Researcher: The target is a DUF4440 domain-containing protein, with this sequence: MNDRVLSVVSGSGLTVMVREPPGNRLIDMGGEHDDPVQAAITGEMRLLEWEVRSSAVLLGELLDPEFTEIGASGRLWDRHSLINALTQESDAPPYRITVSEMKGRLLAPGIVHLTYVSDENGRRARRSSIWRRSEQGWRLYFHQGTLLPPQEPMPADLG

The starting design is a 66-residue minibinder: MSALDEIERDLRRRIDDLAEDVGGLSDLDAARRERLGRRLADAGDDEEARRDVLRIAFGFMQSLIT

A model of the two together, with the target as the first chain:
Amino acid sequence: MNDRVLSVVSGSGLTVMVREPPGNRLIDMGGEHDDPVQAAITGEMRLLEWEVRSSAVLLGELLDPEFTEIGASGRLWDRHSLINALTQESDAPPYRITVSEMKGRLLAPGIVHLTYVSDENGRRARRSSIWRRSEQGWRLYFHQGTLLPPQEPMPADLG
Amino acid sequence: MSALDEIERDLRRRIDDLAEDVGGLSDLDAARRERLGRRLADAGDDEEARRDVLRIAFGFMQSLIT
């Protein structure tokens, strides 16, 4: 047991635990340090934030000009229609979307595929996203959700 | 008509519109809509309970978009 296992000792729960919060590295990812899978994950997580989902400007920065999506309900959306739908009622209280089982793979230079499970108050969907690099950064090119059955309820109410 | 009544009507209309666009809700989403309707009825005149259920219904409507 040596070395920077000390960092393991002080950080032993760190090395075992928390897979380095992507947020910290993502701040550093704008330059020559290129981790495409992490950049795509960061963008995906940003698209799930209430502040981003309620902002046409921020959504526009993250959605590819050719973006399309098949929503978990089966509806087809494009960049314009998704932005309009998400930002119609910015006064409502935010809801929370959680993510599990996030996986990413670099399929080709500038193309990353992500899969994960989303959960909004018991509405669960398995998601697939394709992120594409442009001169303005990584942008979501395609997204598809597939609705999953609910998990067994916790004592908290399900809506 | 109260402010909560207007919110409820608007959410119901928007959810119905989203459902119509895709030819109806899946069985899972339809069951969830029904449960939310029952919870609203159960809340009755309890404004705090109604507001809480309506907040959940708004999240449901937003999740139907994506």
């Amino acid at each position: 047991m040596n070395d920077r296992v000390l960092s393991v000792v002080s950080g032993s729960g760190l090395t075992v635990m928390v897979r380095e919060p992507p947020g910290n590295r993502l701040i550093d990812m704008g330059g020559e340090h290129d981790d495409p899978v992490q950049a795509a994950i960061t963008g995906e997580m940003r698209l799930l934030e209430w502040e981003v989902r309620s902002s046409a400007v921020l959504l526009g920065e993250l959605l590819d000009p050719e973006f399309t999506e098949i929503g978990a309900s089966g509806r087809l959306w494009d960049r314009h229609s998704l932005i309009n739908a998400l930002t119609q009622e910015s006064d409502a209280p935010p809801y929370r979307i959680t993510v599990s089982e996030m996986k990413g793979r670099l399929l080709a230079p500038g193309i990353v595929h992500l899969t994960y499970v989303s959960d909004e108050n018991g509405r669960r969907a398995r998601r697939s996203s394709i992120w594409r690099r442009s001169e303005q950064g990584w942008r979501l090119y395609f997204h598809q959700g597939t609705l999953l059955p609910p998990q067994e309820p916790m004592p908290a109410d399900l809506g | 008509m109260s402010a909560l009544d207007e919110i409820e009507r608007d959410l119901r209309r928007r959810i119905d519109d989203l459902a119509e666009d895709v030819g109806g809700l899946s069985d899972l989403d339809a069951a969830r809509r029904e449960r939310l309707g029952r919870r609203l009825a159960d809340a009755g005149d309890d404004e705090e309970a109604r507001r809480d259920v309506l907040r959940i219904a708004f999240g449901f409507m937003q999740s139907l978009i994506t």

How does it sit?

Modeller: Structures and binding changes alike come from computer prediction, not from the lab. The binder has three helices. The first lies against target Arg75, Trp77, Gln88 and Glu89, and the second reaches target Glu120, Arg123 and Leu147. The third runs past the target loop around Pro93 and ends near target Trp77 and Ala72.

Researcher: What does mutating binder arginine 55 to tyrosine do?

Modeller: The candidate is less likely to bind, by the model. Binder Arg55, on helix 3, rests against target Pro93. A ring could also lie on proline, but no reliable pose emerges to explain the result.

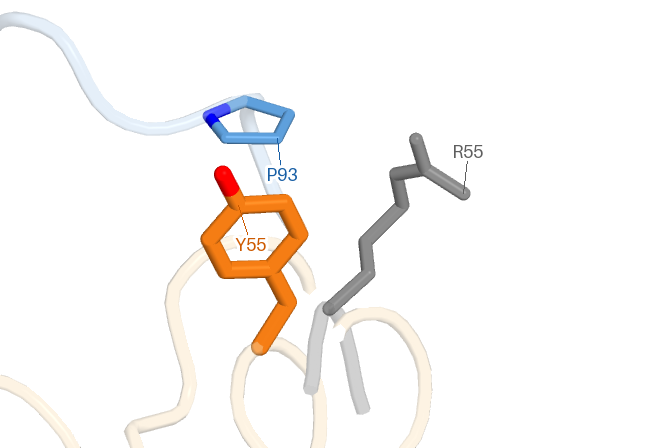
Arginine 55 to tyrosine, overlaid on the earlier pose, with the old side chain gray, the new one orange and target Pro93 blue. These views use one predicted model apiece and draw its polar contacts as dashes; the discussion ignores those that don't recur across predictions.

Researcher: And isoleucine 65 to methionine?

Modeller: The modelled interface deteriorates. Binder Ile65, ending helix 3, nestles against target Trp77, Ala85 and Leu86. Methionine's placement is uncertain, but its longer, floppier chain may fit this hydrophobic patch less well.

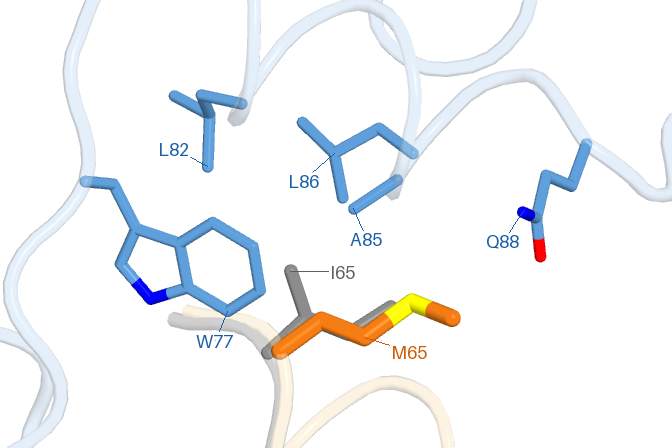
Isoleucine 65 to methionine, overlaid on the earlier pose near target Trp77, Ala85 and Leu86.

Researcher: Serine 26 to arginine?

Modeller: It is inferior by the score. Binder Ser26 sits in a loop and only grazes target Leu147. Arginine may be too bulky for that loop, though the candidate has no dependable pose.

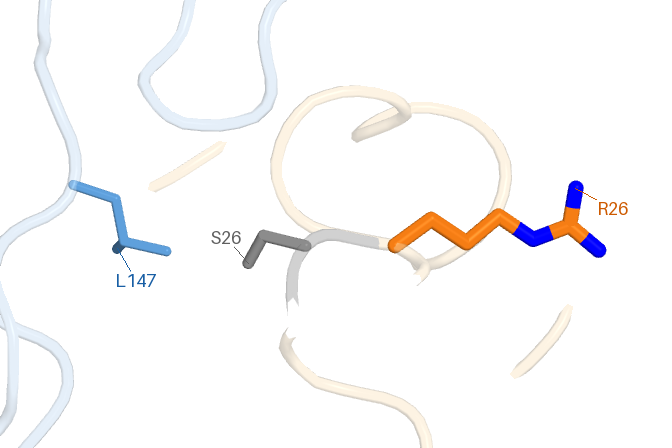
Serine 26 to arginine, overlaid on the earlier pose beside target Leu147.

Researcher: What about arginine 32 to glutamate, leucine 36 to methionine and isoleucine 65 to valine together?

Modeller: By the model, binding is less likely. On helix 2, binder Arg32 forms a salt bridge with target Glu120, and binder Leu36 touches target Gly159. Glutamate could repel the former partner, and valine offers the hydrophobic patch less surface. The new contacts are unresolved, and no single mutation can be blamed.

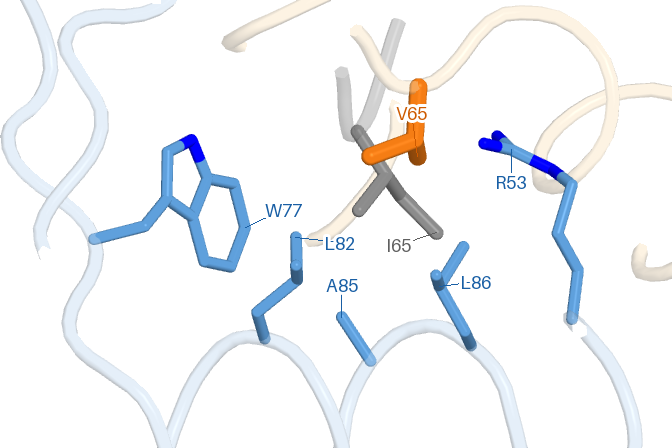
Isoleucine 65 to valine, with target Trp77, Ala85 and Leu86.

Researcher: Phenylalanine 60 to asparagine?

Modeller: This candidate is inferior by the score. Binder Phe60, on helix 3, leans on target Arg123. A small amide probably covers that long side chain less well than a ring, though where it settles is unclear.

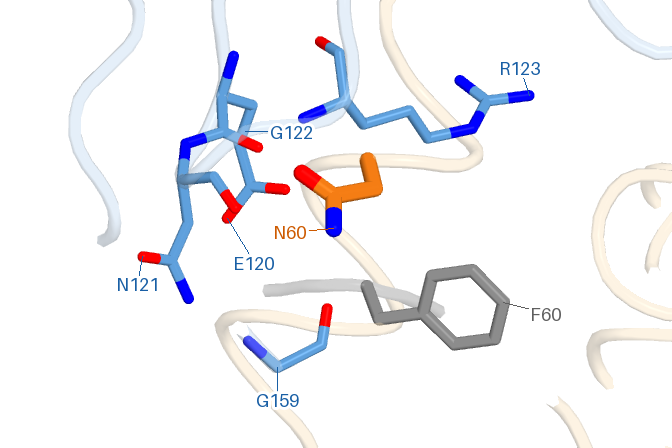
Phenylalanine 60 to asparagine, overlaid on the earlier pose near target Glu120 and Arg123.

Researcher: Arginine 39 to valine?

Modeller: The modelled interface deteriorates. Binder Arg39, on helix 2, merely brushes target Asp157, Leu158 and Gly159, and the candidate cannot be placed confidently, so contacts explain little. Losing positive charge near that acidic tail might matter.

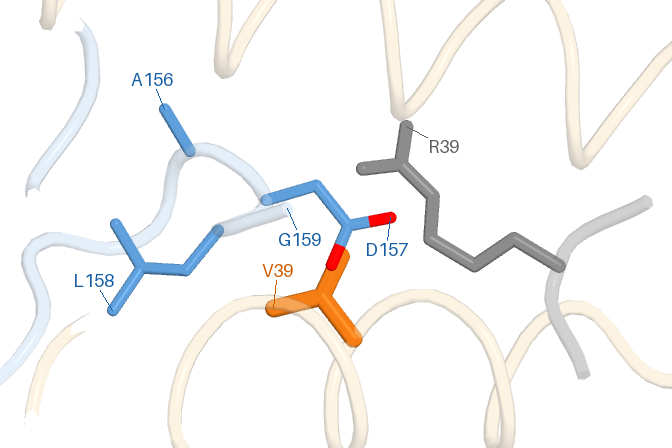
Arginine 39 to valine, overlaid on the earlier pose near target Asp157, Leu158 and Gly159.

Researcher: How do arginine 32 to histidine, arginine 39 to tyrosine and serine 63 to asparagine fare?

Modeller: The combination is less likely to bind, by the model. It removes two arginines near acidic target groups. It also enlarges binder Ser63, on helix 3, which fits against target Glu120 and Arg123. No trustworthy pose results, and these effects cannot be separated.

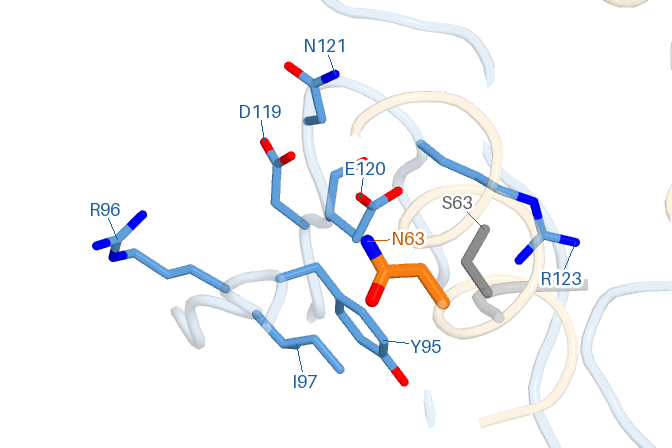
Serine 63 to asparagine, overlaid on the earlier pose near target Glu120 and Arg123.

Researcher: And serine 63 to alanine alone?

Modeller: By the score, it is inferior. Binder Ser63 hydrogen-bonds to target Arg123 through its backbone, which alanine could also do. The new arrangement is uncertain, but the small hydroxyl may suit these charged surroundings better than a methyl.

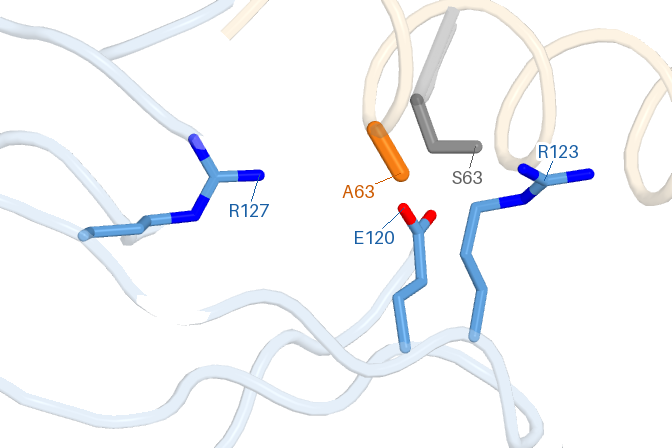
Serine 63 to alanine, with target Glu120, Arg123 and Arg127.

Researcher: Isoleucine 65 to glycine?

Modeller: The modelled interface deteriorates, with no reliable pose. Glycine removes the side chain covering target Trp77, Ala85 and Leu86, and may loosen the binder backbone that hydrogen-bonds to that tryptophan.

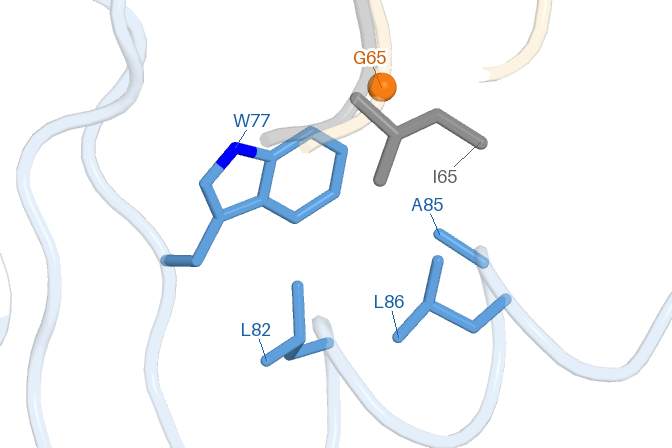
Isoleucine 65 to glycine, overlaid on the earlier pose near target Trp77, Ala85 and Leu86.

Researcher: Serine 26 to tyrosine?

Modeller: The model rates it less likely to bind, so the starting design remains the current lead. Nothing dependable replaces serine's faint contact with target Leu147. Together with the arginine result, this suggests the binder loop prefers a small residue.

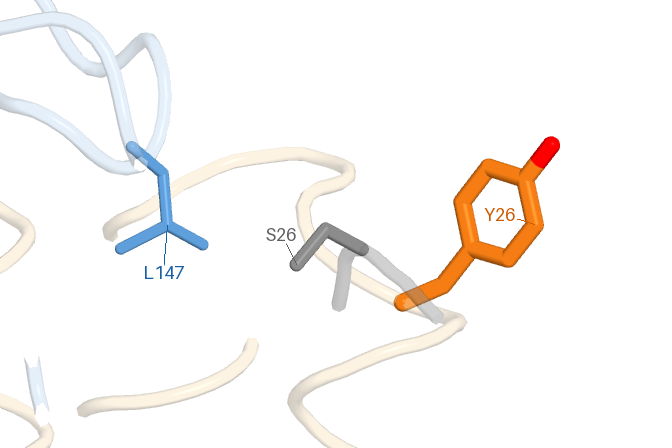
Serine 26 to tyrosine, overlaid on the earlier pose beside target Leu147.

Researcher: Leucine 28 to methionine?

Modeller: The modelled interface improves, and this becomes the current lead. Binder Leu28, on helix 2, touches target Leu147, Pro149 and Pro150. Methionine trades Pro149 for target Arg123, perhaps because its unbranched chain reaches further. Elsewhere, binder Val22 gains contact with target Ser73 and Gly74, while binder Arg14 loses its salt bridge to target Glu89.

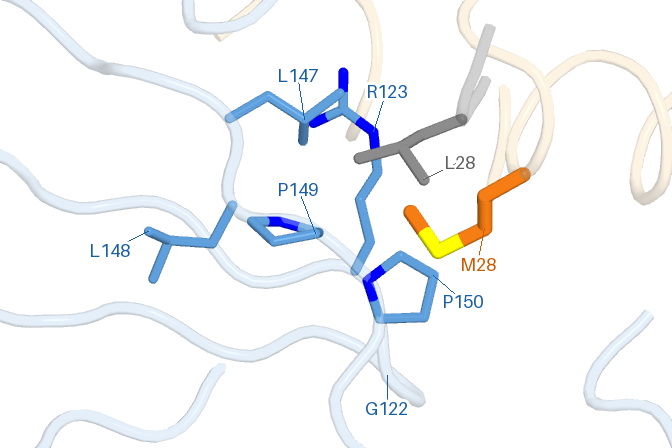
Leucine 28 to methionine, with target Arg123, Leu147, Pro149 and Pro150.

Researcher: What about arginine 35 to glutamine, serine 63 to tryptophan and leucine 64 to aspartate?

Modeller: That candidate is far inferior to the current lead by the score. Binder Arg35 contacts target Gly159, binder Ser63 meets target Arg123, and binder Leu64 skims target Ser73 and Arg123. A bulky ring and a new charge may disrupt the end of helix 3, but the pose is unresolved and no mutation is isolated.

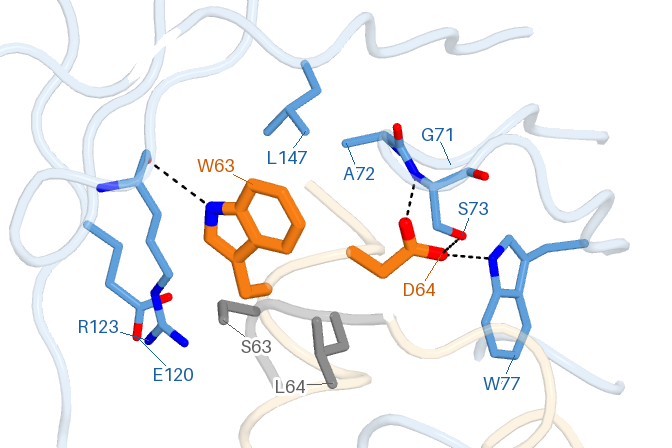
Serine 63 to tryptophan and leucine 64 to aspartate, with target Ser73, Glu120 and Arg123.

Researcher: Leucine 18 to phenylalanine?

Modeller: It is far more likely to bind, by the model, and joins Met28 in the current lead. Binder Leu18, on helix 1, lies against target Trp77. Phenylalanine keeps that contact and adds target Ser73, so its broad ring plausibly fills the space beside the tryptophan better. The salt bridge from binder Arg14 to target Glu89 also returns.

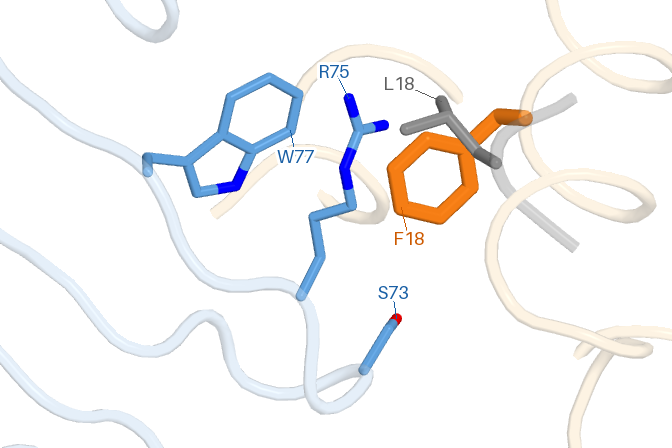
Leucine 18 to phenylalanine, with target Ser73, Arg75 and Trp77.

Researcher: Phenylalanine 58 to alanine?

Modeller: The modelled interface deteriorates. Binder Phe58, on helix 3, spans target Glu89, Ala92, Pro93 and Tyr95, whereas alanine reaches only Ala92. In this background, little seems to make up for the lost packing.

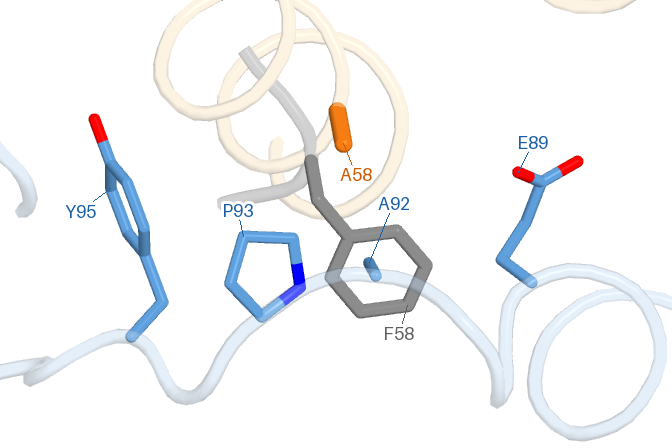
Phenylalanine 58 to alanine, with target Glu89, Ala92, Pro93 and Tyr95.

Researcher: How does arginine 55 to tyrosine fare on the current lead?

Modeller: It is inferior by the score. Tyrosine rests on target Pro93 just as arginine does. The cost may lie nearby, where binder Phe60 loses contact with target Glu120 and Arg123, and binder Gln62 loses a hydrogen bond to the backbone of target Leu86.

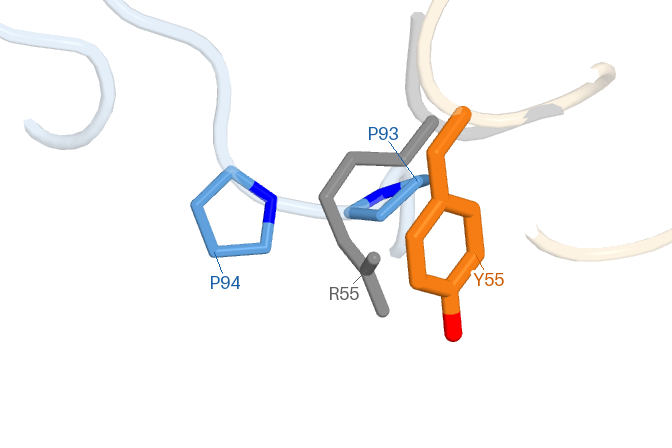
Arginine 55 to tyrosine, with target Pro93 and Pro94.

Researcher: Aspartate 21 to serine?

Modeller: Binding becomes less likely, by the model. Binder Asp21, on helix 1, forms a salt bridge with target Arg75. Serine touches and hydrogen-bonds to that arginine, but a neutral hydroxyl probably cannot replace the charge pairing.

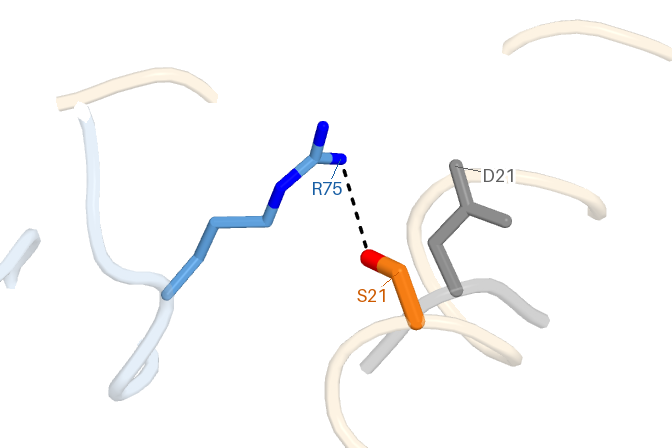
Aspartate 21 to serine, with target Arg75.

Researcher: What about isoleucine 7 to tyrosine, arginine 55 to tyrosine and phenylalanine 58 to alanine?

Modeller: The candidate is superior by the score, and all three mutations enter the current lead. Binder Ile7, on helix 1, has no stable target contact, whereas tyrosine lies against target Asp91 and hydrogen-bonds to it. Binder Tyr55 keeps target Pro93, and binder Ala58 keeps only target Ala92. Those two mutations are each unfavorable alone, so Tyr7 may outweigh them, or the three may fit this target loop jointly. Without Tyr7 by itself, the credit stays unassigned.

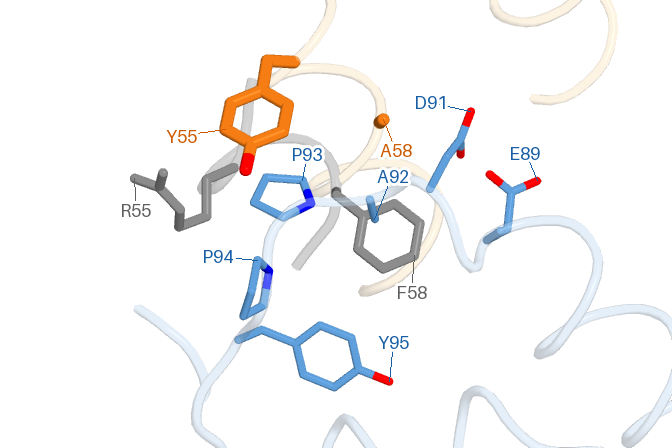
Phenylalanine 58 to alanine and arginine 55 to tyrosine, with target Asp91, Ala92 and Pro93.

Researcher: Alanine 58 to tyrosine, leucine 64 to tyrosine and threonine 66 to valine?

Modeller: The modelled interface deteriorates sharply, leaving no credible pose. Binder Thr66, at the chain's end, touches target Glu69 and hydrogen-bonds to target Arg53 through a hydroxyl that valine lacks. The tyrosines add bulk near target Ala92 and Ser73. Any of these changes could contribute.

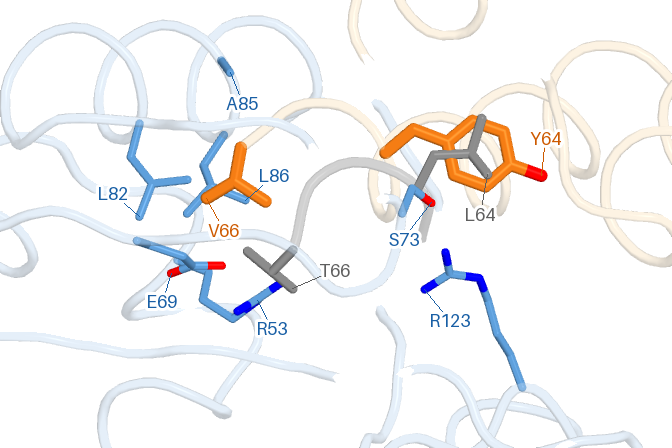
Threonine 66 to valine and leucine 64 to tyrosine, overlaid on the earlier pose near target Arg53, Glu69 and Ser73.

Researcher: Alanine 58 to asparagine, glutamine 62 to valine and threonine 66 to aspartate?

Modeller: This candidate is far less likely to bind, by the model. Binder Ala58 and Gln62 both meet target Ala92, and the glutamine also reaches target Tyr95. Valine shortens that reach, asparagine adds polarity, and aspartate could be repelled by target Glu69. With no firm placement, these remain possibilities.

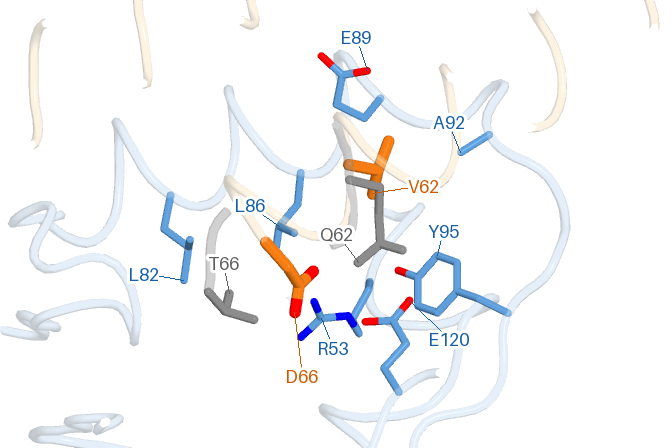
Threonine 66 to aspartate and glutamine 62 to valine, overlaid on the earlier pose near target Arg53, Ala92 and Tyr95.

Researcher: Which design ranks highest overall?

Modeller: The one carrying Tyr7, Phe18, Met28, Tyr55 and Ala58. It is far superior to the start by the score, and its predicted interface is confident. Its sequence is: MSALDEYERDLRRRIDDFAEDVGGLSDMDAARRERLGRRLADAGDDEEARRDVLYIAAGFMQSLIT

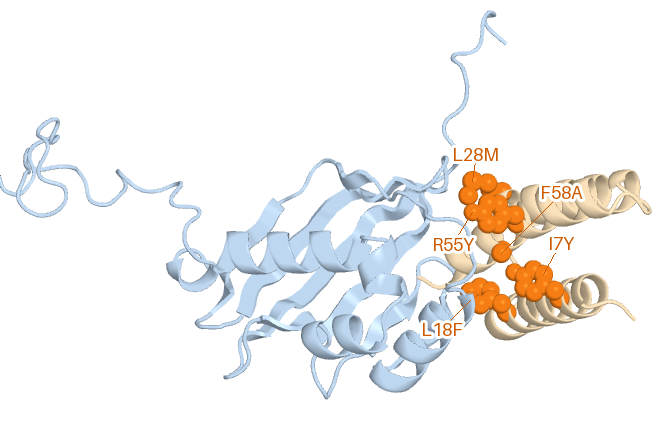
The whole final complex, with the target pale blue, the binder pale orange and side chains that differ from the start as orange spheres.

Researcher: What does this target want from a binder?

Modeller: The predictions favor well-fitted hydrophobic side chains around target Trp77: an aromatic ring at binder position 18, and isoleucine rather than methionine or glycine at 65. They also favor a flexible methionine at 28 and a small, polar serine at 63, both near target Arg123, and an acid at 21 facing target Arg75. The best design keeps salt bridges from binder Arg14 and Asp29 to target Glu89 and Arg123, respectively, and hydrogen bonds from binder Thr66, though none of these positions is changed alone. Along the target loop from Asp91 to Pro93, binder Tyr7, Tyr55 and Ala58 are favored as a set.

The predictions argue against taking Tyr55 or Ala58 alone, putting large residues at binder position 26, or swapping binder Phe60 for asparagine or Arg39 for valine. They weigh most heavily against combinations that rework the binder's tip, from position 62 to 66.